The target is a GYD domain-containing protein from an unclassified member of candidate division Zixibacteria.

Target sequence: MATFIMAMTINPNAKKMHADLSQQVNNSFEVFALNNIKLSSLYATLGRYDYLAIFETADQAVAFRTASMINSKGILETETWPVIPYDEFSKLIL

Starting nanobody, numbered sequentially along the chain: QVQLVESGGALVQPGGSLRLSCAASGFTSGIFSMRWYRQAPGKEREWVAAIYYVLPTTTYEDSVKGRFTISRDDARNTVYLQMNSLKPEDTAVYYCAALGMLSADDPPVPDGPYHWGQGTQVTVSS

The predicted pose of the binder on its target:
Amino acid sequence: MATFIMAMTINPNAKKMHADLSQQVNNSFEVFALNNIKLSSLYATLGRYDYLAIFETADQAVAFRTASMINSKGILETETWPVIPYDEFSKLIL
Amino acid sequence: QVQLVESGGALVQPGGSLRLSCAASGFTSGIFSMRWYRQAPGKEREWVAAIYYVLPTTTYEDSVKGRFTISRDDARNTVYLQMNSLKPEDTAVYYCAALGMLSADDPPVPDGPYHWGQGTQVTVSS
């Protein structure tokens, strides 16, 4: 299992163009379930990003597909990062 | 485990009202949406209404807009469909469906991402 963090921002053009923005953001979040992604967490955040999702998958292709599907809807812009615990990272660079 | 149990289906006259209930249990990581679908004899299952949890909102299929209302009671973990001004065309089996947030501990969903109830029969006739 690999862990990913997806940071999401509401596209500024979506804010201007969509009267049903809440529904469109909800539809974008549902992509996680549609790809059988197991979410560890979903956060609303302050600052540069609007939302953060933490999820796990055994296959990084699923993470790529999920990010691509969310981006293609044009409502959320995403940045997706693979992550490992610091303990694991430190063992790699000794 | 996830379970959805519908209730409230009945025989009613045209112009009547019914309230359907869908009791949900087993969602440990939360819910993206709860939905009502219906299936008339010999027809494909069709979407009727949805209520979204992350950004709260409701949506309706055009033919029921203004007559049906979806709502939720979080204390009872239950979703309702209030159906008013019922027509014979509303006759169908009504199904509750949920799109849940899966956690790492949840088992795979064998029939796709939606959880379904068993359905409740609504019959509108004179």

All structures and outcomes here were computed rather than measured, and real binding may differ.

The first mutant, P113G, replaced a proline in the binder's CDR3 that rested against target Leu34. It was predicted to bind worse than the start, which remained the working design. No reliable binding position emerged, perhaps because glycine loosened the loop in this sequence context.

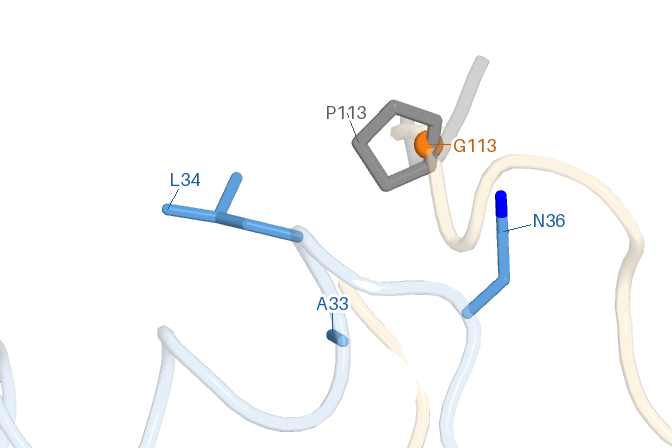
P113G overlaid on the earlier pose, with the old side chain in gray, the new residue in orange and target Ala33, Leu34 and Asn36 in blue. The close-ups each come from a single predicted structure, whose polar contacts are dashed; the text counts only contacts that most of the models share.

L55I and S103R came together. In CDR2, Leu55 touched target Ser22 and Val25 and made a backbone hydrogen bond to Asn26; in CDR3, Ser103 grazed target Lys38 and Leu39. The pair was predicted to strengthen binding and entered the working design. Ile55 kept leucine's contacts and added packing against target Asn26 and Phe29, while Arg103 only brushed Asn36 and binder Tyr52 lost contact with Glu30. Isoleucine's branching may fit this helix better, though neither substitution was tested alone.

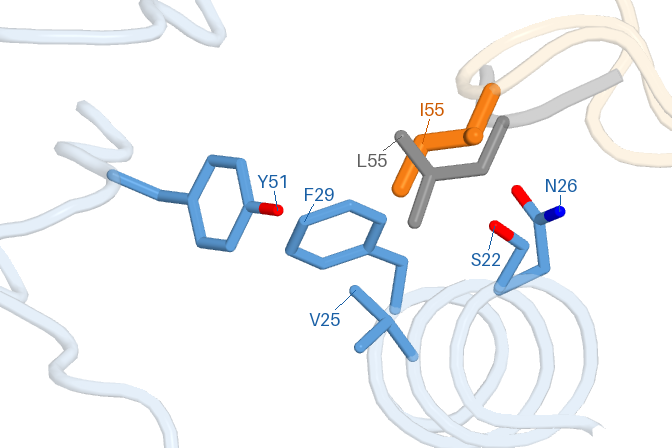
L55I beside target Ser22, Val25, Asn26, Phe29 and Tyr51.

Y52H changed a CDR2 tyrosine that lay against target Gln23 and Asn26 and hydrogen-bonded to Asn27. The modelled interaction became far weaker. The mutant could not be placed with confidence, and the shorter histidine probably could not reproduce tyrosine's contacts.

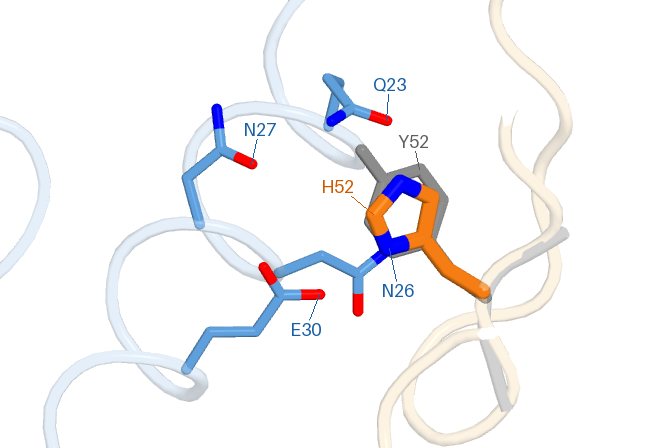
Y52H with target Gln23, Asn26, Asn27 and Glu30.

In CDR3, P108N replaced a proline that only skimmed target Asn36. This mutant was expected to be a much weaker binder, and its position on the target was uncertain. So slight a contact hardly explains the loss; proline may instead have supported the loop's shape.

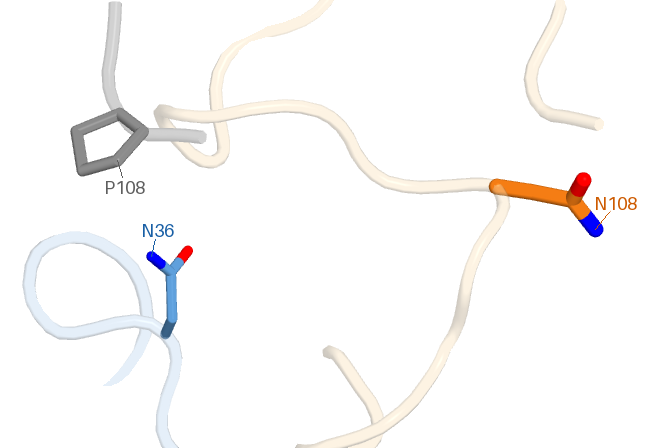
P108N overlaid on the earlier pose, near target Asn36.

G100Q added a side chain to a CDR3 position in marginal contact with target Ala33. The mutant was predicted to bind better and became the working design. Gln100 itself still scarcely reached Ala33, but binder Thr57 now met target Ser22, Met101 met target Leu39, and Ala104 formed a backbone-to-backbone hydrogen bond with Leu39. The benefit was probably indirect, through the way the loop settled.

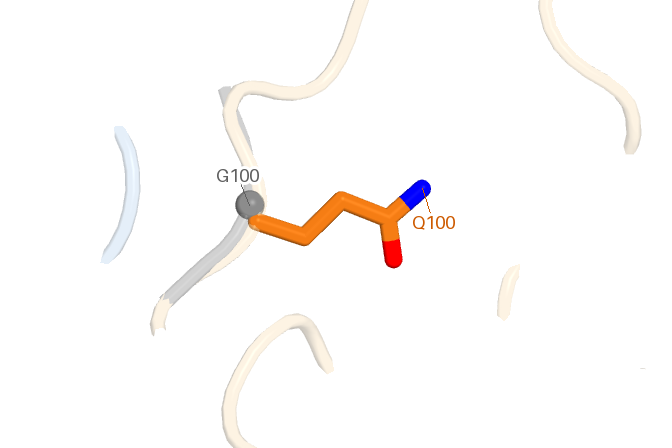
G100Q, with no target residue close enough to be drawn.

F32L exchanged a CDR1 ring that sat against target Phe29, Glu30 and Ala33 for an aliphatic side chain. It was predicted to weaken binding greatly. Leu32 retained only Glu30, and binder Met101 lost target Leu39. Covering this patch seemed to require the breadth of a ring as well as hydrophobicity.

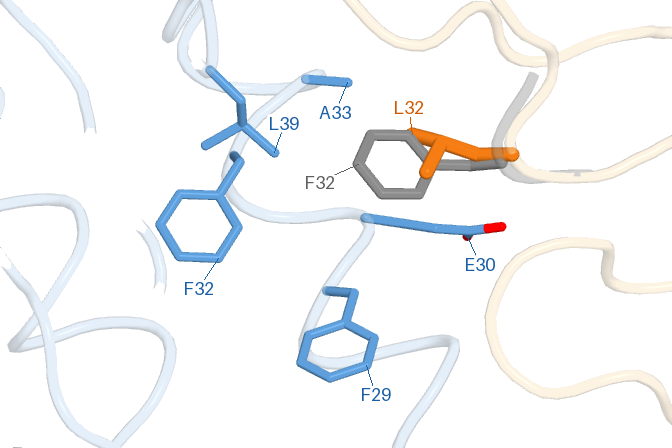
Binder F32L among target Phe29, Glu30, Phe32, Ala33 and Leu39.

Y52T put threonine in place of the tyrosine contacting target Gln23, Asn26 and Asn27. Predicted binding was far worse, with no dependable arrangement of the complex. Threonine also carries a hydroxyl, but presumably lacked the reach and flat surface to span these residues.

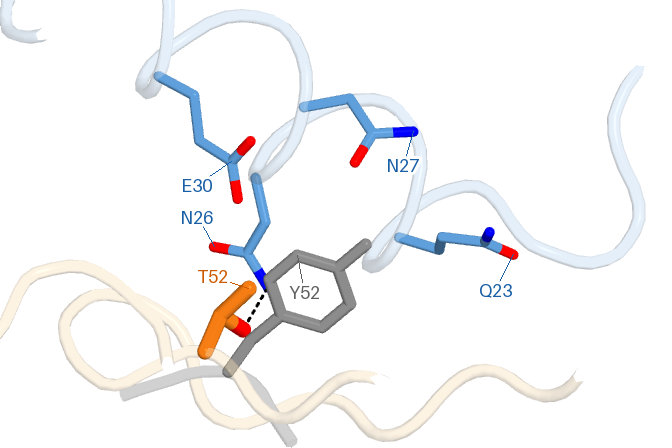
Y52T with target Gln23, Asn26, Asn27 and Glu30.

The next mutant combined F32Y, at the ring touching target Phe29, Glu30 and Ala33, with R103K, at an arginine now grazing target Lys38 and Leu39. The modelled interaction was about as strong as before, and the working design stayed unchanged. Both new residues kept their predecessors' contacts, consistent with preserving an aromatic ring and a positive charge.

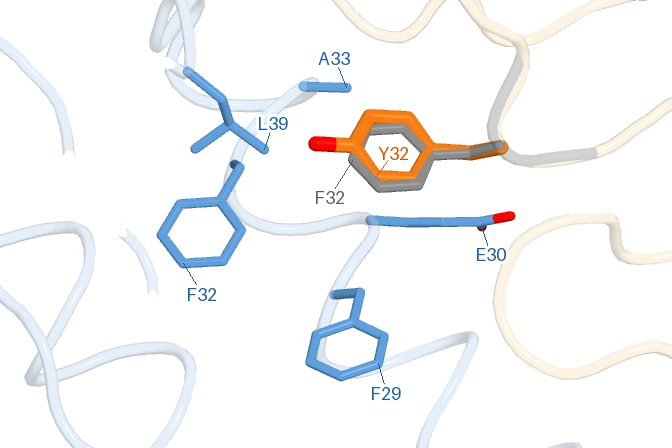
Binder F32Y among target Phe29, Glu30, Phe32, Ala33 and Leu39.

L102E and A104W altered two CDR3 residues whose backbones hydrogen-bonded to that of target Leu39; Leu102 also leaned on Asn36 and Lys38. Together they were predicted to weaken binding sharply, and no trustworthy placement was found. The new charge, the added bulk or both may have disrupted pairing with the target strand.

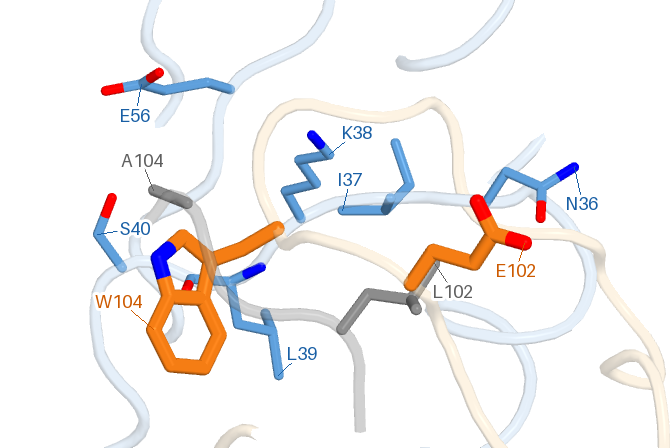
L102E and A104W overlaid on the earlier pose, near target Asn36 through Ser40 and Glu56.

Q100Y introduced a ring where glutamine lightly touched target Ala33. The mutant was predicted to bind much worse. Tyr100 made the same faint contact, but the backbone bond between binder Ala104 and target Leu39 disappeared. A bulky ring may have disturbed a loop shape that glutamine supported better than either glycine or tyrosine.

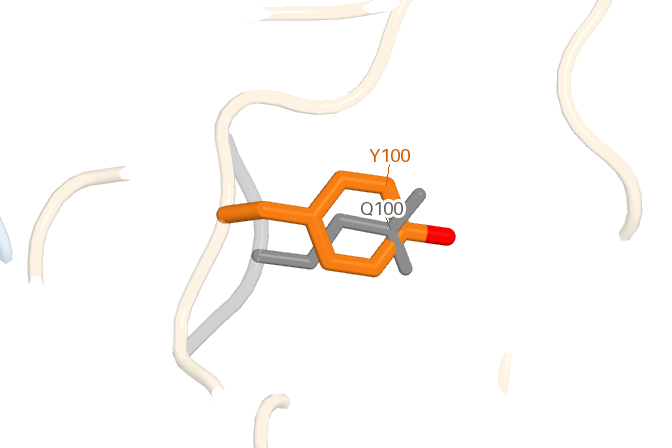
Q100Y, with no target residue near enough to be shown.

T57Q and R103W replaced a CDR2 threonine touching target Ser22 and the arginine at the fringe of target Lys38 and Leu39. The modelled interaction got weaker. Yet Gln57 contacted Ser22 and Gln23 and hydrogen-bonded to Asn26 and the Gln23 backbone, while Trp103 lay across target Leu39, Ser40 and Ser41. Binder Met101 lost its contact with Leu39, but the contacts alone did not explain the result.

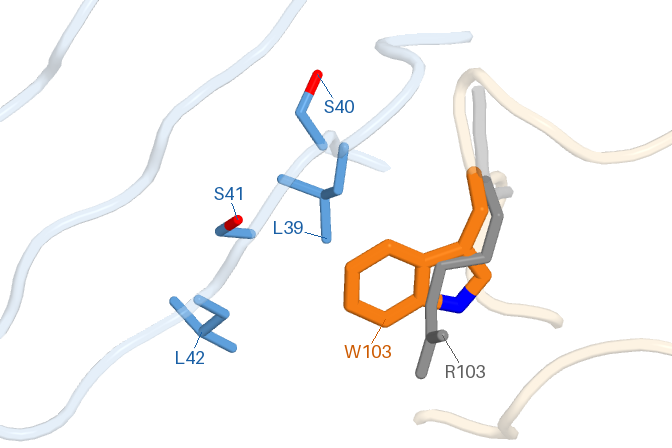
R103W beside target Leu39, Ser40, Ser41 and Leu42.

Y52H was tried again, now with Gln100 present and the tyrosine still engaging target Gln23, Asn26 and Asn27. The mutant was expected to be a weaker binder. His52 kept Asn26 and hydrogen-bonded to target Glu30, but lost Gln23 and Asn27. Binder Val54 gained target Leu42 and Asp106 gained a backbone hydrogen bond to target Lys38, apparently too little to make up for tyrosine's reach.

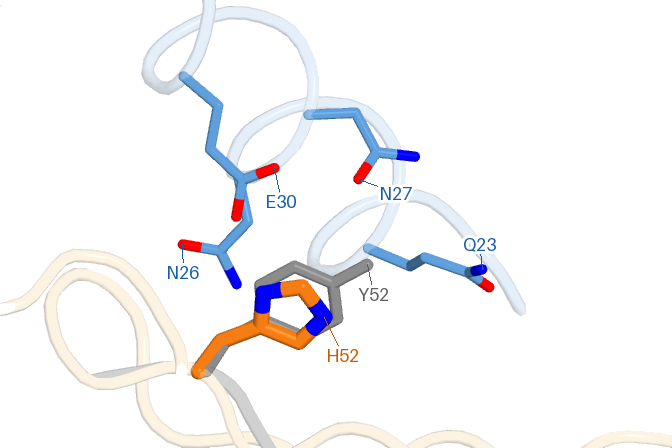
Y52H near target Gln23, Asn26, Asn27 and Glu30.

V54W enlarged a CDR2 residue that nestled against target Phe29. It was predicted to weaken binding severely. The complex could not be modelled convincingly, suggesting that there was too little room for an indole ring.

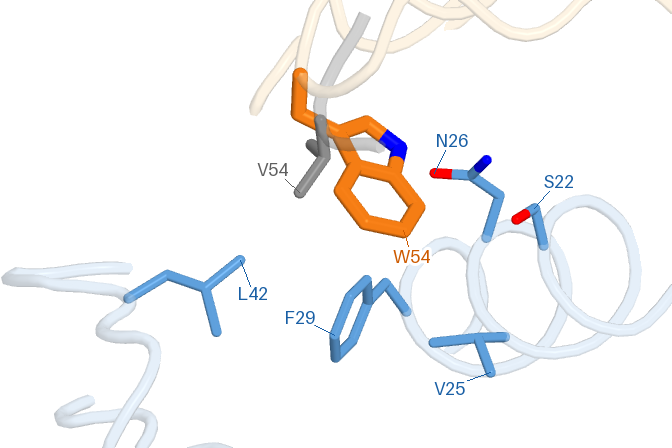
V54W overlaid on the earlier pose, with target Ser22, Val25, Asn26, Phe29 and Leu42.

P113G returned in a background carrying Ile55, Gln100 and Arg103, where the proline touched target Ala33. This time it was predicted to strengthen binding, and it joined the working design. Gly113 hardly reached Ala33, but binder Phe32 gained target Leu39, Tyr52 regained Glu30, and Asp106 made a backbone hydrogen bond to Lys38, while Ala104 lost its bond to Leu39. Flexibility that was costly in the starting sequence may have let this one settle more closely.

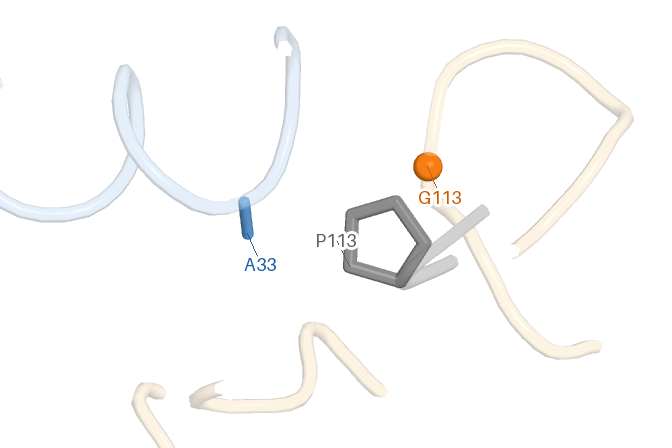
P113G near target Ala33, with the earlier binder overlaid on the new pose.

L99Y changed a CDR3 leucine seated against target Glu30 and Ala33. A far weaker binder was expected. Tyr99 retained only Glu30, and binder Tyr52 lost its own contact with that residue. The larger ring probably fitted poorly against the helix.

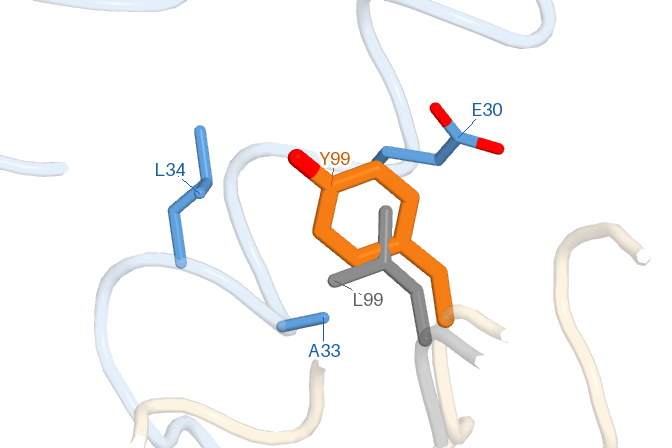
L99Y beside target Glu30, Ala33 and Leu34.

A104E placed an acid where a CDR3 alanine now just brushed target Lys38. Predicted binding was essentially unchanged, and the substitution was not kept. Glu104 made a backbone hydrogen bond to Lys38 and binder Val54 gained target Leu42, but repulsion between Glu104 and nearby target Glu56 may have offset these gains.

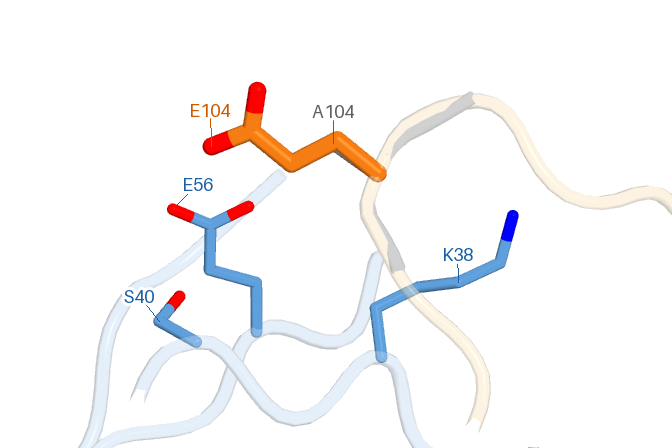
A104E with target Lys38, Ser40 and Glu56.

The best design overall carried L55I, G100Q, S103R and P113G. It was predicted to bind far better than the start, with moderate confidence in its modelled interface.

Final sequence: QVQLVESGGALVQPGGSLRLSCAASGFTSGIFSMRWYRQAPGKEREWVAAIYYVIPTTTYEDSVKGRFTISRDDARNTVYLQMNSLKPEDTAVYYCAALQMLRADDPPVPDGGYHWGQGTQVTVSS

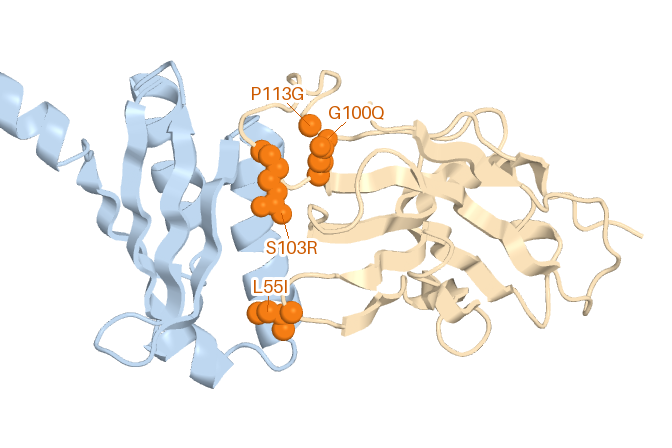
The final complex, with the target in pale blue, the binder in pale orange and side chains that differ from the start as orange spheres.

The predictions favor a binder that covers the target helix from Gln23 to Leu34 and pairs with the neighbouring strand. On the helix, they favor phenylalanine or perhaps tyrosine at binder position 32, tyrosine at 52 to pack and reach target Asn27, and compact aliphatic residues such as Val54, Ile55 and Leu99. Binder Ser33 and Arg35, never varied, supplied a hydrogen bond and a salt bridge to target Glu30. At the strand, binder Met101 and the Leu102 backbone engaged target Leu39, and Asp106 bonded to Lys38. Elsewhere in CDR3, the predictions favor Gln100 and Pro108, probably for loop shape, and Gly113 only alongside the other retained substitutions. They disfavor shrinking the aromatics at 32 or 52, placing large rings at 54, 99 or 100, and combining an acid at 102 with tryptophan at 104.